# Mutating a nanobody against a Corynebacterium PIN domain protein

The starting design is a 113-residue nanobody (VHH) that sits mainly against the C-terminal region of its target, a predicted nucleic acid-binding protein from Corynebacterium that contains a PIN domain. Every structure and outcome here is a computational prediction, and none is a laboratory measurement.

Target sequence: MDRKEEPVRVAVDSNLFISLFLDEDENLNDRTEAVLGYDGFDVVLSTLVGIEGVGAVGMRKGASIGPIDNEEIQAARRFFDNADVLWMEVNRKVMLRARDYSTQFVIKPPDATVLACAVESGCEYLFTNDVGLIKHSDSIPGIEICPPPPLTFFPGEEKGFVLPDQPGGEAELPD

Starting nanobody: QVQLQESGGGLVQPGGSLRLSCAASGTTVSDDSMGWYRQAPGKERELVASINIFGITFYAESVEGRFTISRDNVKNTLYLQMNSLKPEDTAMYYCRDRRYDSWGQGTQVTVSS

The two are predicted to dock like this:
Amino acid sequence: MDRKEEPVRVAVDSNLFISLFLDEDENLNDRTEAVLGYDGFDVVLSTLVGIEGVGAVGMRKGASIGPIDNEEIQAARRFFDNADVLWMEVNRKVMLRARDYSTQFVIKPPDATVLACAVESGCEYLFTNDVGLIKHSDSIPGIEICPPPPLTFFPGEEKGFVLPDQPGGEAELPD
Amino acid sequence: QVQLQESGGGLVQPGGSLRLSCAASGTTVSDDSMGWYRQAPGKERELVASINIFGITFYAESVEGRFTISRDNVKNTLYLQMNSLKPEDTAMYYCRDRRYDSWGQGTQVTVSS
Repeated sequence: MDRKEEPVRVAVDSNLFISLFLDEDENLNDRTEAVLGYDGFDVVLSTLVGIEGVGAVGMRKGASIGPIDNEEIQAARRFFDNADVLWMEVNRKVMLRARDYSTQFVIKPPDATVLACAVESGCEYLFTNDVGLIKHSDSIPGIEICPPPPLTFFPGEEKGFVLPDQPGGEAELPD
Repeated sequence: QVQLQESGGGLVQPGGSLRLSCAASGTTVSDDSMGWYRQAPGKERELVASINIFGITFYAESVEGRFTISRDNVKNTLYLQMNSLKPEDTAMYYCRDRRYDSWGQGTQVTVSS
């Protein structure tokens, strides 16, 4: 992407963080890390992503009668608690838009909510690995829904990003 | 300012192939999300294939595995390679630049014995 002077606002869906924290797909995870570290993007997260990213990690690692507390949950919590991102809250405007997406396009309510947050916050892209959500991209004005860019998109000087599997949260920039 | 000119349509027998071209001016094809759409008589216009600025492609289920979208940045041209053509592929095919919501005039593809 060749944006002249202004970073592009992008949203990142919960399923990319879940893959990242559970180390599920190396290529997808590398691309997600590249998105998070690229200074050409302003990353916006729905507050719902912060909920799903922690909760789904916990359930996959040992779903049982709670409480669930393990290393992956602690890492996910620290990442979101310290994330240097723009947060978009699920407010009434988001609810109204998400409700329309859910009924017009038969998009599951949590997905519709993340999408509505992305649109209401002015994101040009919503990155996800959910093929079912991606197929709606052409029908949704004002935003493109797609997988994270391939690594070849990210040329030269990327800011450093450390995988958040350690206490302390978000990736640190190199000194 | 953005102008798109499609070519390469025509009459072809079932099972045949065609390559559509969309020559662009006023924009660079790699800088914008670009797509091919088609409209058969009496039907709504539908997305056939797209490619975004990241190089990520999308194909309608009805054409996946048979059609390939590509672009040549030197010639500033978007392509649609259409193989294994079927009568249901008969339509007017349009090139679109999503950033500017600009459309070409279309090129007719007719698949008939």

Residues are numbered sequentially along each chain, without an antibody numbering scheme.

The nanobody's CDR2 covers a largely hydrophobic patch. Its F54 lies among target residues F41, Y125, F127, C146, P149 and F153, with binder residues I53 and I56 alongside. Nearby, S33 in CDR1 and N52 in CDR2 hydrogen-bond to target E144. Framework residues Y37 and L47 join R96 of CDR3 around target D138, while R98, also in CDR3, reaches the target backbone.

Each trial makes one mutation in the parent sequence, meaning the best design up to that point.

## Trial 1: I56L

I56 in CDR2 rests against target C146 and P147. With leucine there, predicted affinity is about the same, so the parent sequence stays. L56 keeps both contacts and adds target P150, and binder F58 now touches target I134. These extra contacts bring no clear benefit.

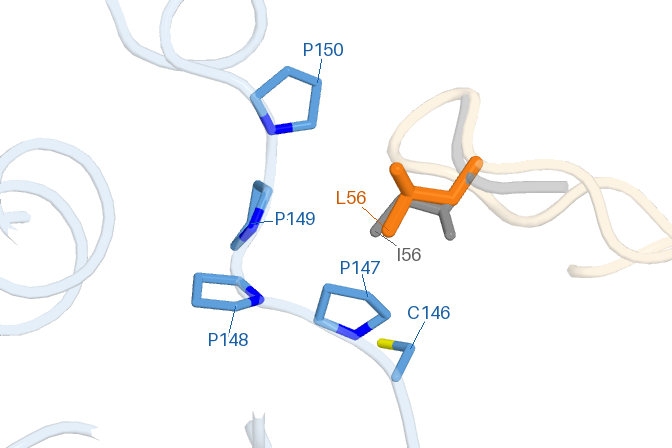
I56L near target C146, P147 and P150, with the old side chain in gray, the new one in orange and target residues in blue. Here and below, any dashes link polar atoms that lie close in one sampled model; the text follows the consensus of the predictions, so the two can differ.

## Trial 2: F54W

Tryptophan replaces the CDR2 phenylalanine that contacts target F41, Y125, F127, C146, P149 and F153. The variant is predicted to bind more weakly and is dropped. W54 reaches the same residues, but the pose shifts, separating binder I53 from target Y125 and binder I56 from target C146. The larger ring probably fits only at its neighbours' expense.

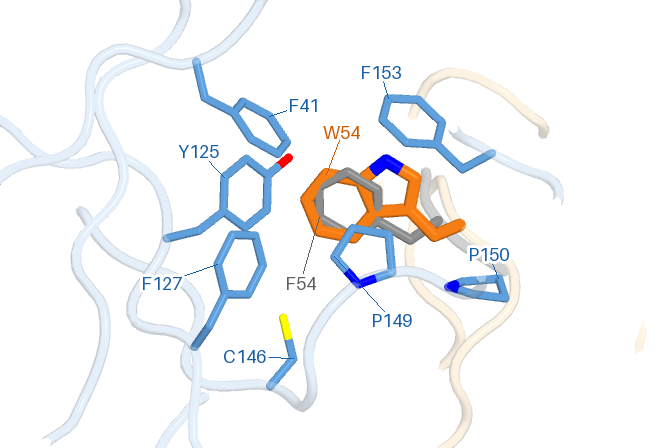
F54W among target F41, Y125, F127, C146, P149 and F153.

## Trial 3: F54I

F54 gives up its ring, which lies against the target's aromatic residues, for a branched aliphatic side chain. Predicted affinity decreases sharply, and F54 stays. No reliable pose emerges, suggesting that hydrophobicity alone does not satisfy this patch.

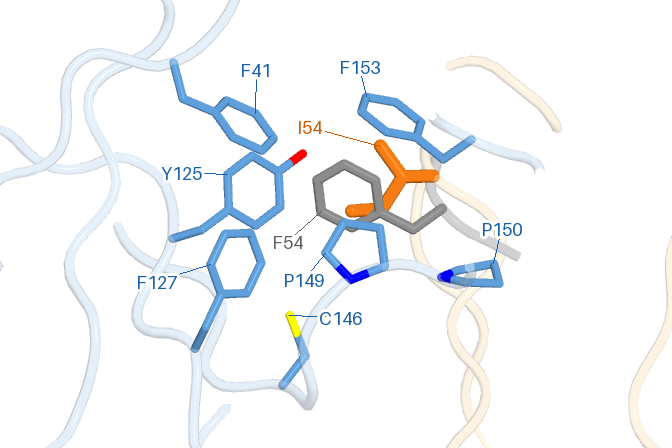
F54I with target F41, Y125, F127 and F153.

## Trial 4: R98V

R98 in CDR3 hydrogen-bonds to the backbone of target S137, I140 and I143. The modelled interaction gets weaker with valine, so arginine is retained. V98 makes no lasting target contact, as might be expected of a short side chain with no hydrogen-bond donors.

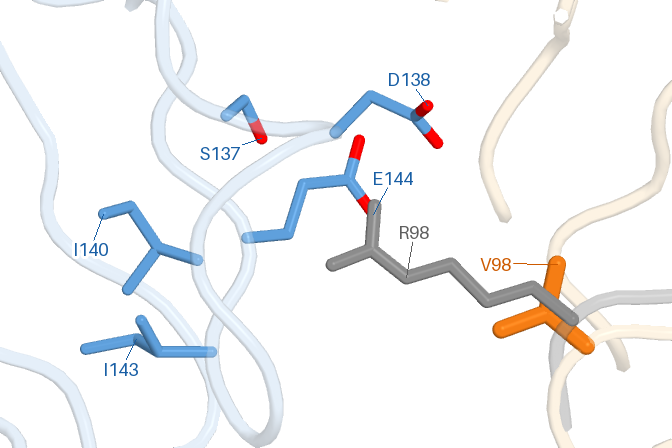
R98V beside target S137, I140 and I143.

## Trial 5: F54Y

This mutation adds a hydroxyl to the F54 ring in the target's hydrophobic patch. The result is expected to be a much weaker binder and is discarded. It cannot be placed on the target with confidence. The hydroxyl may crowd the site or be buried without a hydrogen-bond partner.

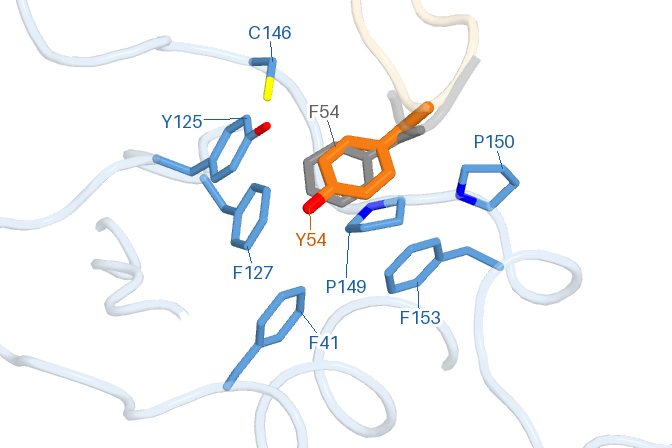
F54Y amid target F41, Y125, F127 and F153.

## Trial 6: N52D

N52 in CDR2 lies against target E144 and hydrogen-bonds to it. Changing it to aspartate is predicted to impair binding severely, and N52 remains. The pose becomes uncertain. A likely cause is that aspartate removes the amide donor and puts a negative charge beside the glutamate.

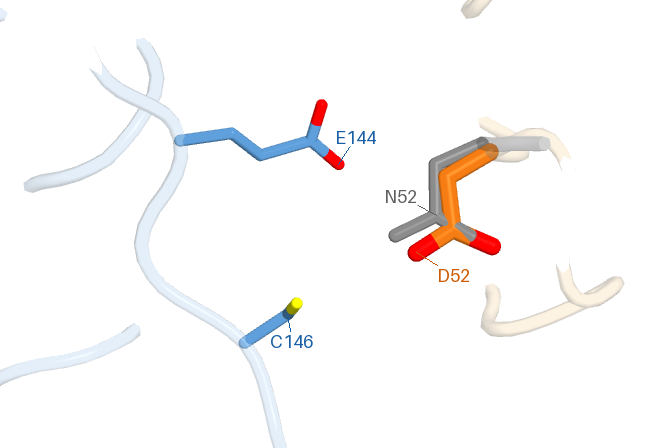
N52D laid onto the earlier design's pose, near target E144 and C146.

## Trial 7: F54M

Flexible methionine takes the place of F54 against target F41, F127 and their neighbours. The modelled interaction gets far weaker, leaving the parent sequence unchanged. There is no dependable pose to inspect, but a flexible chain plausibly lacks the broad, flat packing surface of a ring.

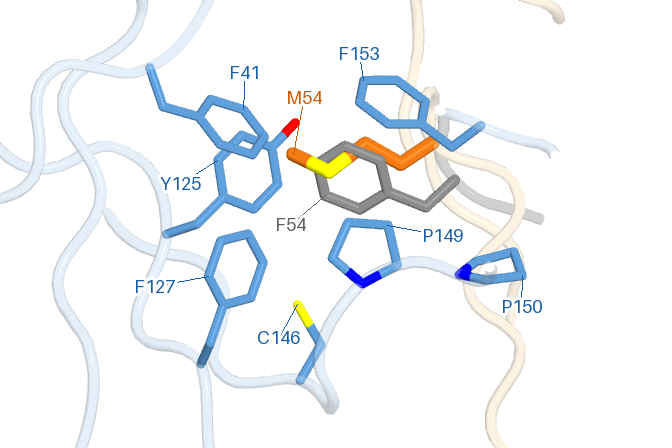
F54M with target F41, Y125, F127, C146 and F153.

## Trial 8: I53V

I53 in CDR2 leans on target Y125, and valine shortens it by one carbon. Predicted affinity increases, and I53V joins the parent sequence. V53 only grazes Y125, so the contacts do not explain the gain. A smaller residue may let the loop settle more comfortably.

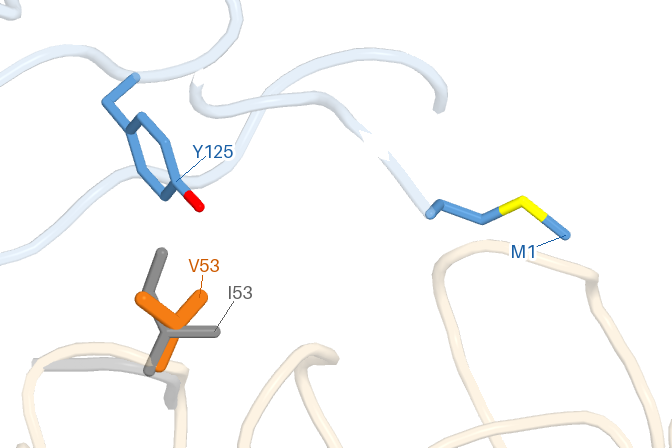
I53V near target M1 and Y125.

## Trial 9: F54L

With V53 now next door, leucine replaces F54 in the target's aromatic cluster. This variant is predicted to bind far more weakly and is set aside. Its placement is unresolved, consistent with the patch needing a ring's shape as well as its nonpolar character.

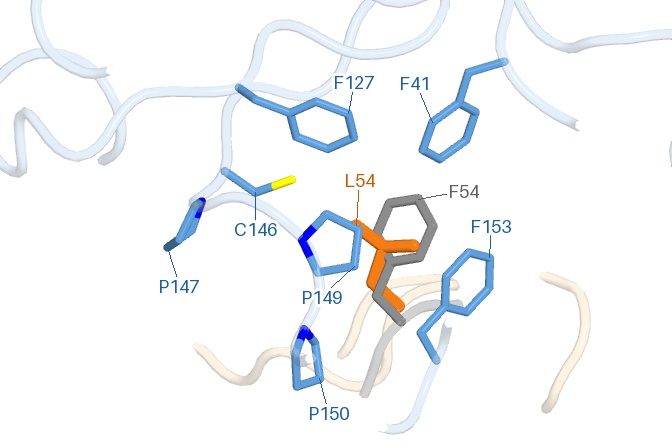
F54L laid onto the earlier design's pose, with target F41, F127, P149 and F153.

## Trial 10: R96F

R96 in CDR3 forms a salt bridge with target D138. Phenylalanine here is predicted to impair binding, so R96 is kept. F96 finds no stable partner on the target. Binder R98 gains a contact with target E144, which apparently cannot make up for the lost charge pair.

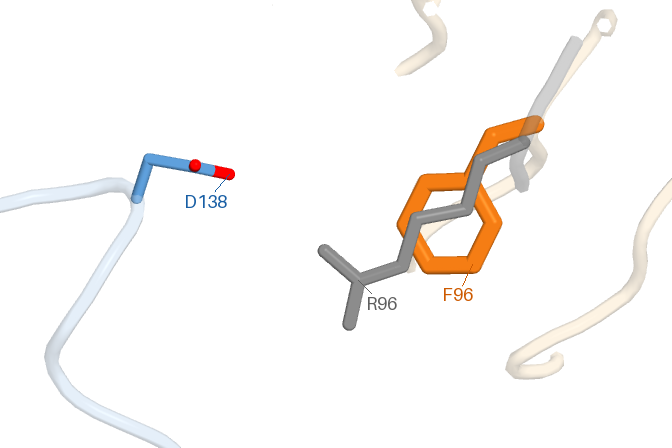
R96F beside target D138.

## Trial 11: F54I

Isoleucine again replaces the ring that contacts the target's hydrophobic patch, this time alongside V53. Predicted affinity decreases steeply, and the mutation is rejected. Once more there is no trustworthy pose, so trimming the neighbour does not seem to make the ring dispensable.

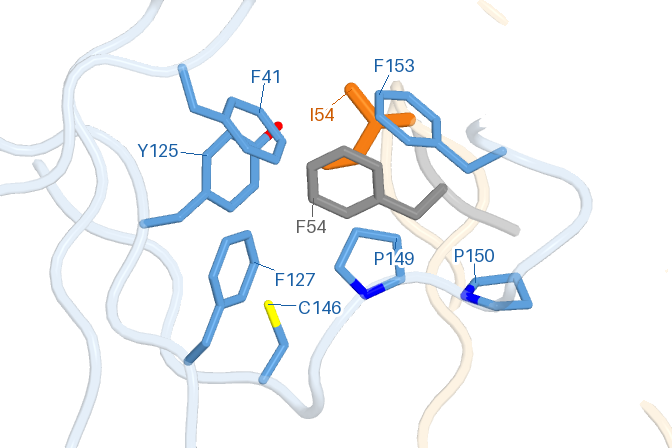
F54I among target F41, Y125, F127, P149 and F153.

## Trial 12: Y100D

Y100 in CDR3 has no persistent contact with the target. Aspartate leaves predicted binding essentially unchanged and is not carried forward. D100 makes no regular contact either, which probably explains why such a large chemical change matters so little.

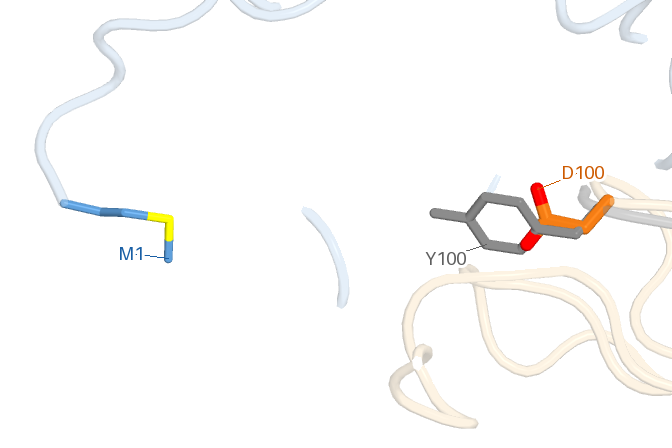
Y100D shown with target M1.

## Trial 13: F54N

Asparagine puts a small polar amide where F54 meets target F41, Y125, F127 and F153. A far weaker binder is expected, and phenylalanine stays. No convincing pose is found. The amide presumably fills the site poorly and is costly to remove from water.

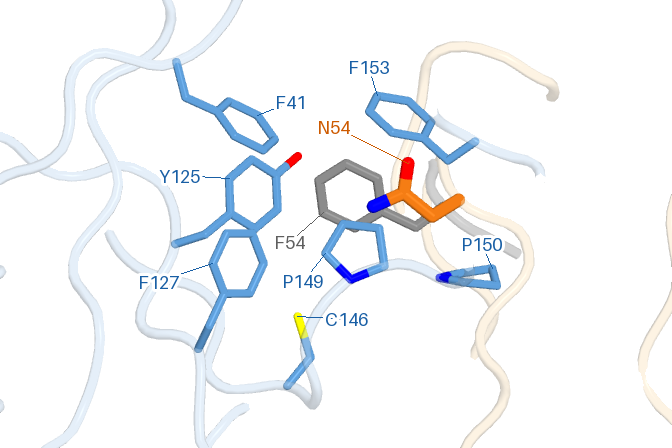
F54N laid onto the earlier design's pose, among target F41, Y125, F127 and F153.

## Trial 14: F54Y

Tyrosine is now tried in the V53 background, replacing F54 at the same hydrophobic patch. It is predicted to impair binding greatly, so the parent sequence stands. The binding mode is again uncertain, reinforcing the inference that this site has trouble accommodating a hydroxyl.

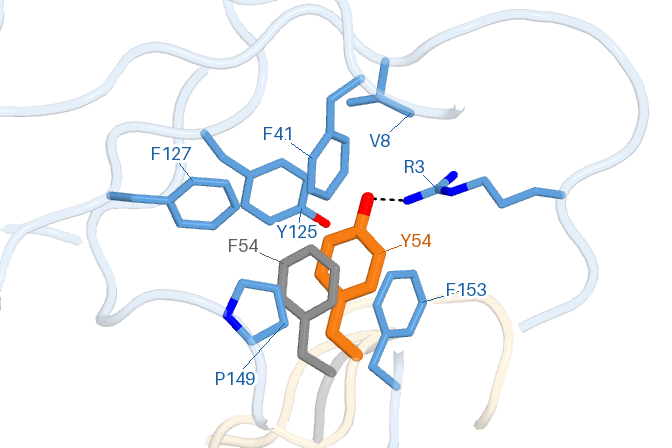
F54Y with target R3, V8, F41, Y125, F127 and F153.

## Trial 15: N52K

Lysine brings a positive charge to the position where N52 hydrogen-bonds to target E144. The modelled interaction becomes much weaker, and N52 is retained. Despite the complementary charge, no reliable pose results. Since aspartate also fares badly, the position seems to need asparagine's compact, neutral amide.

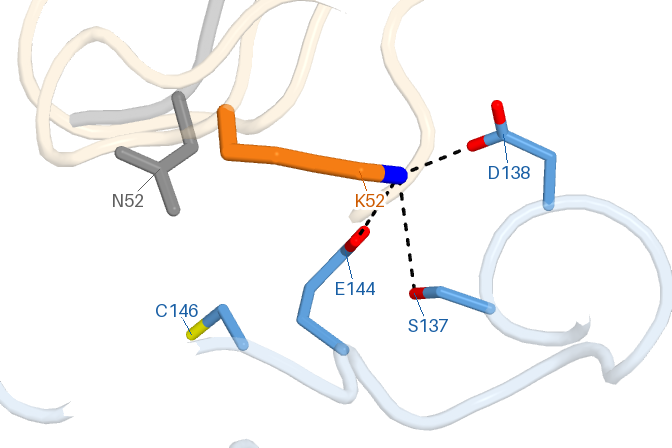
N52K near target S137, D138, E144 and C146.

## Trial 16: S33T

S33 in CDR1 hydrogen-bonds to target E144, and threonine adds a methyl group while keeping the hydroxyl. The variant is predicted to bind more tightly and becomes the parent sequence, now S33T/I53V. T33 preserves the hydrogen bond and also presses against E144. The methyl probably improves the fit and may help orient the hydroxyl.

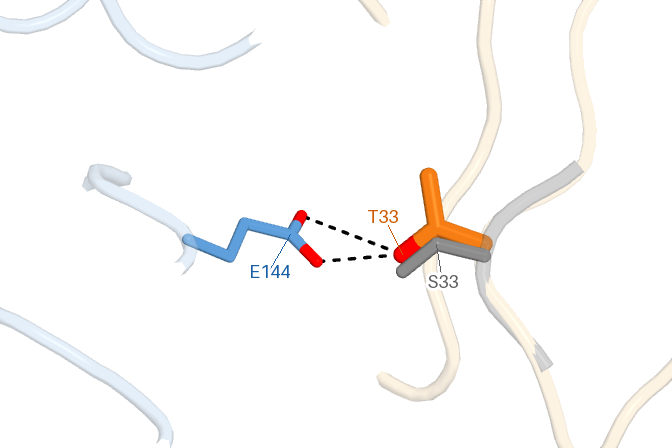
S33T beside target E144.

## Trial 17: F54L

With T33 in place, leucine is retried at F54, which still touches target F41, Y125, F127, C146, P149 and F153. Predicted affinity decreases by a wide margin, and F54 is kept.

This time there is a pose to examine. L54 loses target F41 and C146 while keeping the rest, and binder I56 trades target P150 for P149. Leucine appears too small to span the patch.

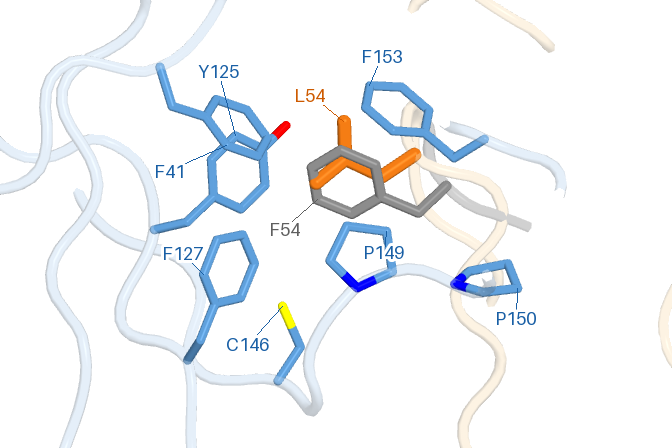
F54L among target F41, Y125, F127, C146, P149 and F153.

## Trial 18: V53P

V53 makes only glancing contact with target Y125. Proline at this CDR2 position is predicted to improve binding and is carried forward. P53 likewise just brushes Y125, so direct contact offers no explanation. Proline restricts the backbone and may favor a loop shape that presents F54 well.

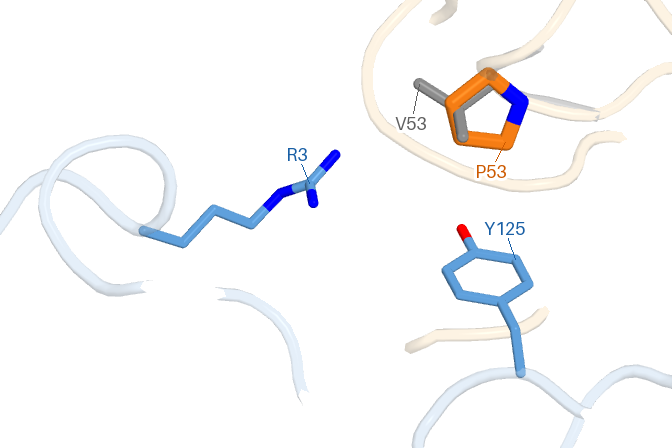
V53P near target R3 and Y125.

## The final design: S33T/I53P

The best design overall carries S33T/I53P, with position 53 reached by way of valine. It is predicted to bind far more tightly than the starting nanobody.

Final sequence: QVQLQESGGGLVQPGGSLRLSCAASGTTVSDDTMGWYRQAPGKERELVASINPFGITFYAESVEGRFTISRDNVKNTLYLQMNSLKPEDTAMYYCRDRRYDSWGQGTQVTVSS

Its interface is modelled with confidence and retains the main original contacts. It also shows salt bridges from binder D31 to target R3 and from binder R99 to target E124, plus a further hydrogen bond from binder R98 to target S137. No trial isolates what these contribute.

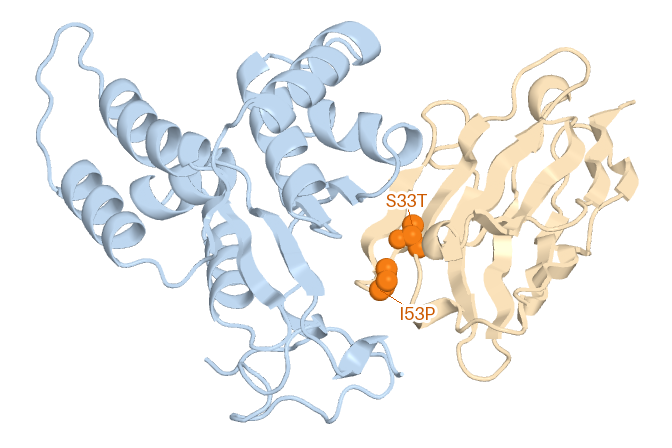
The final complex, with the target in pale blue, the binder in pale orange and the side chains changed by S33T/I53P as orange spheres.

## What this target wants from a binder

The predictions strongly favor phenylalanine at binder position 54, spanning the patch around target F41, Y125, F127 and F153. Tryptophan lowers predicted affinity, and leucine, isoleucine, methionine, asparagine and tyrosine lower it much further, so even conservative swaps are best avoided. At position 53, proline is favored over valine and valine over isoleucine, possibly through loop shape. Position 56 accepts isoleucine or leucine.

Around target E144, the models favor compact, neutral hydrogen-bond donors: asparagine at binder position 52 and threonine at 33. Aspartate and lysine at 52 both carry a heavy predicted cost.

In CDR3, the predictions favor arginine at 96 to pair with target D138 and at 98 to reach the target backbone, and they disfavor the hydrophobic replacements tried. Framework Y37 and L47 also contact target D138 but are untested, while binder position 100 makes no sustained contact and tolerates aspartate.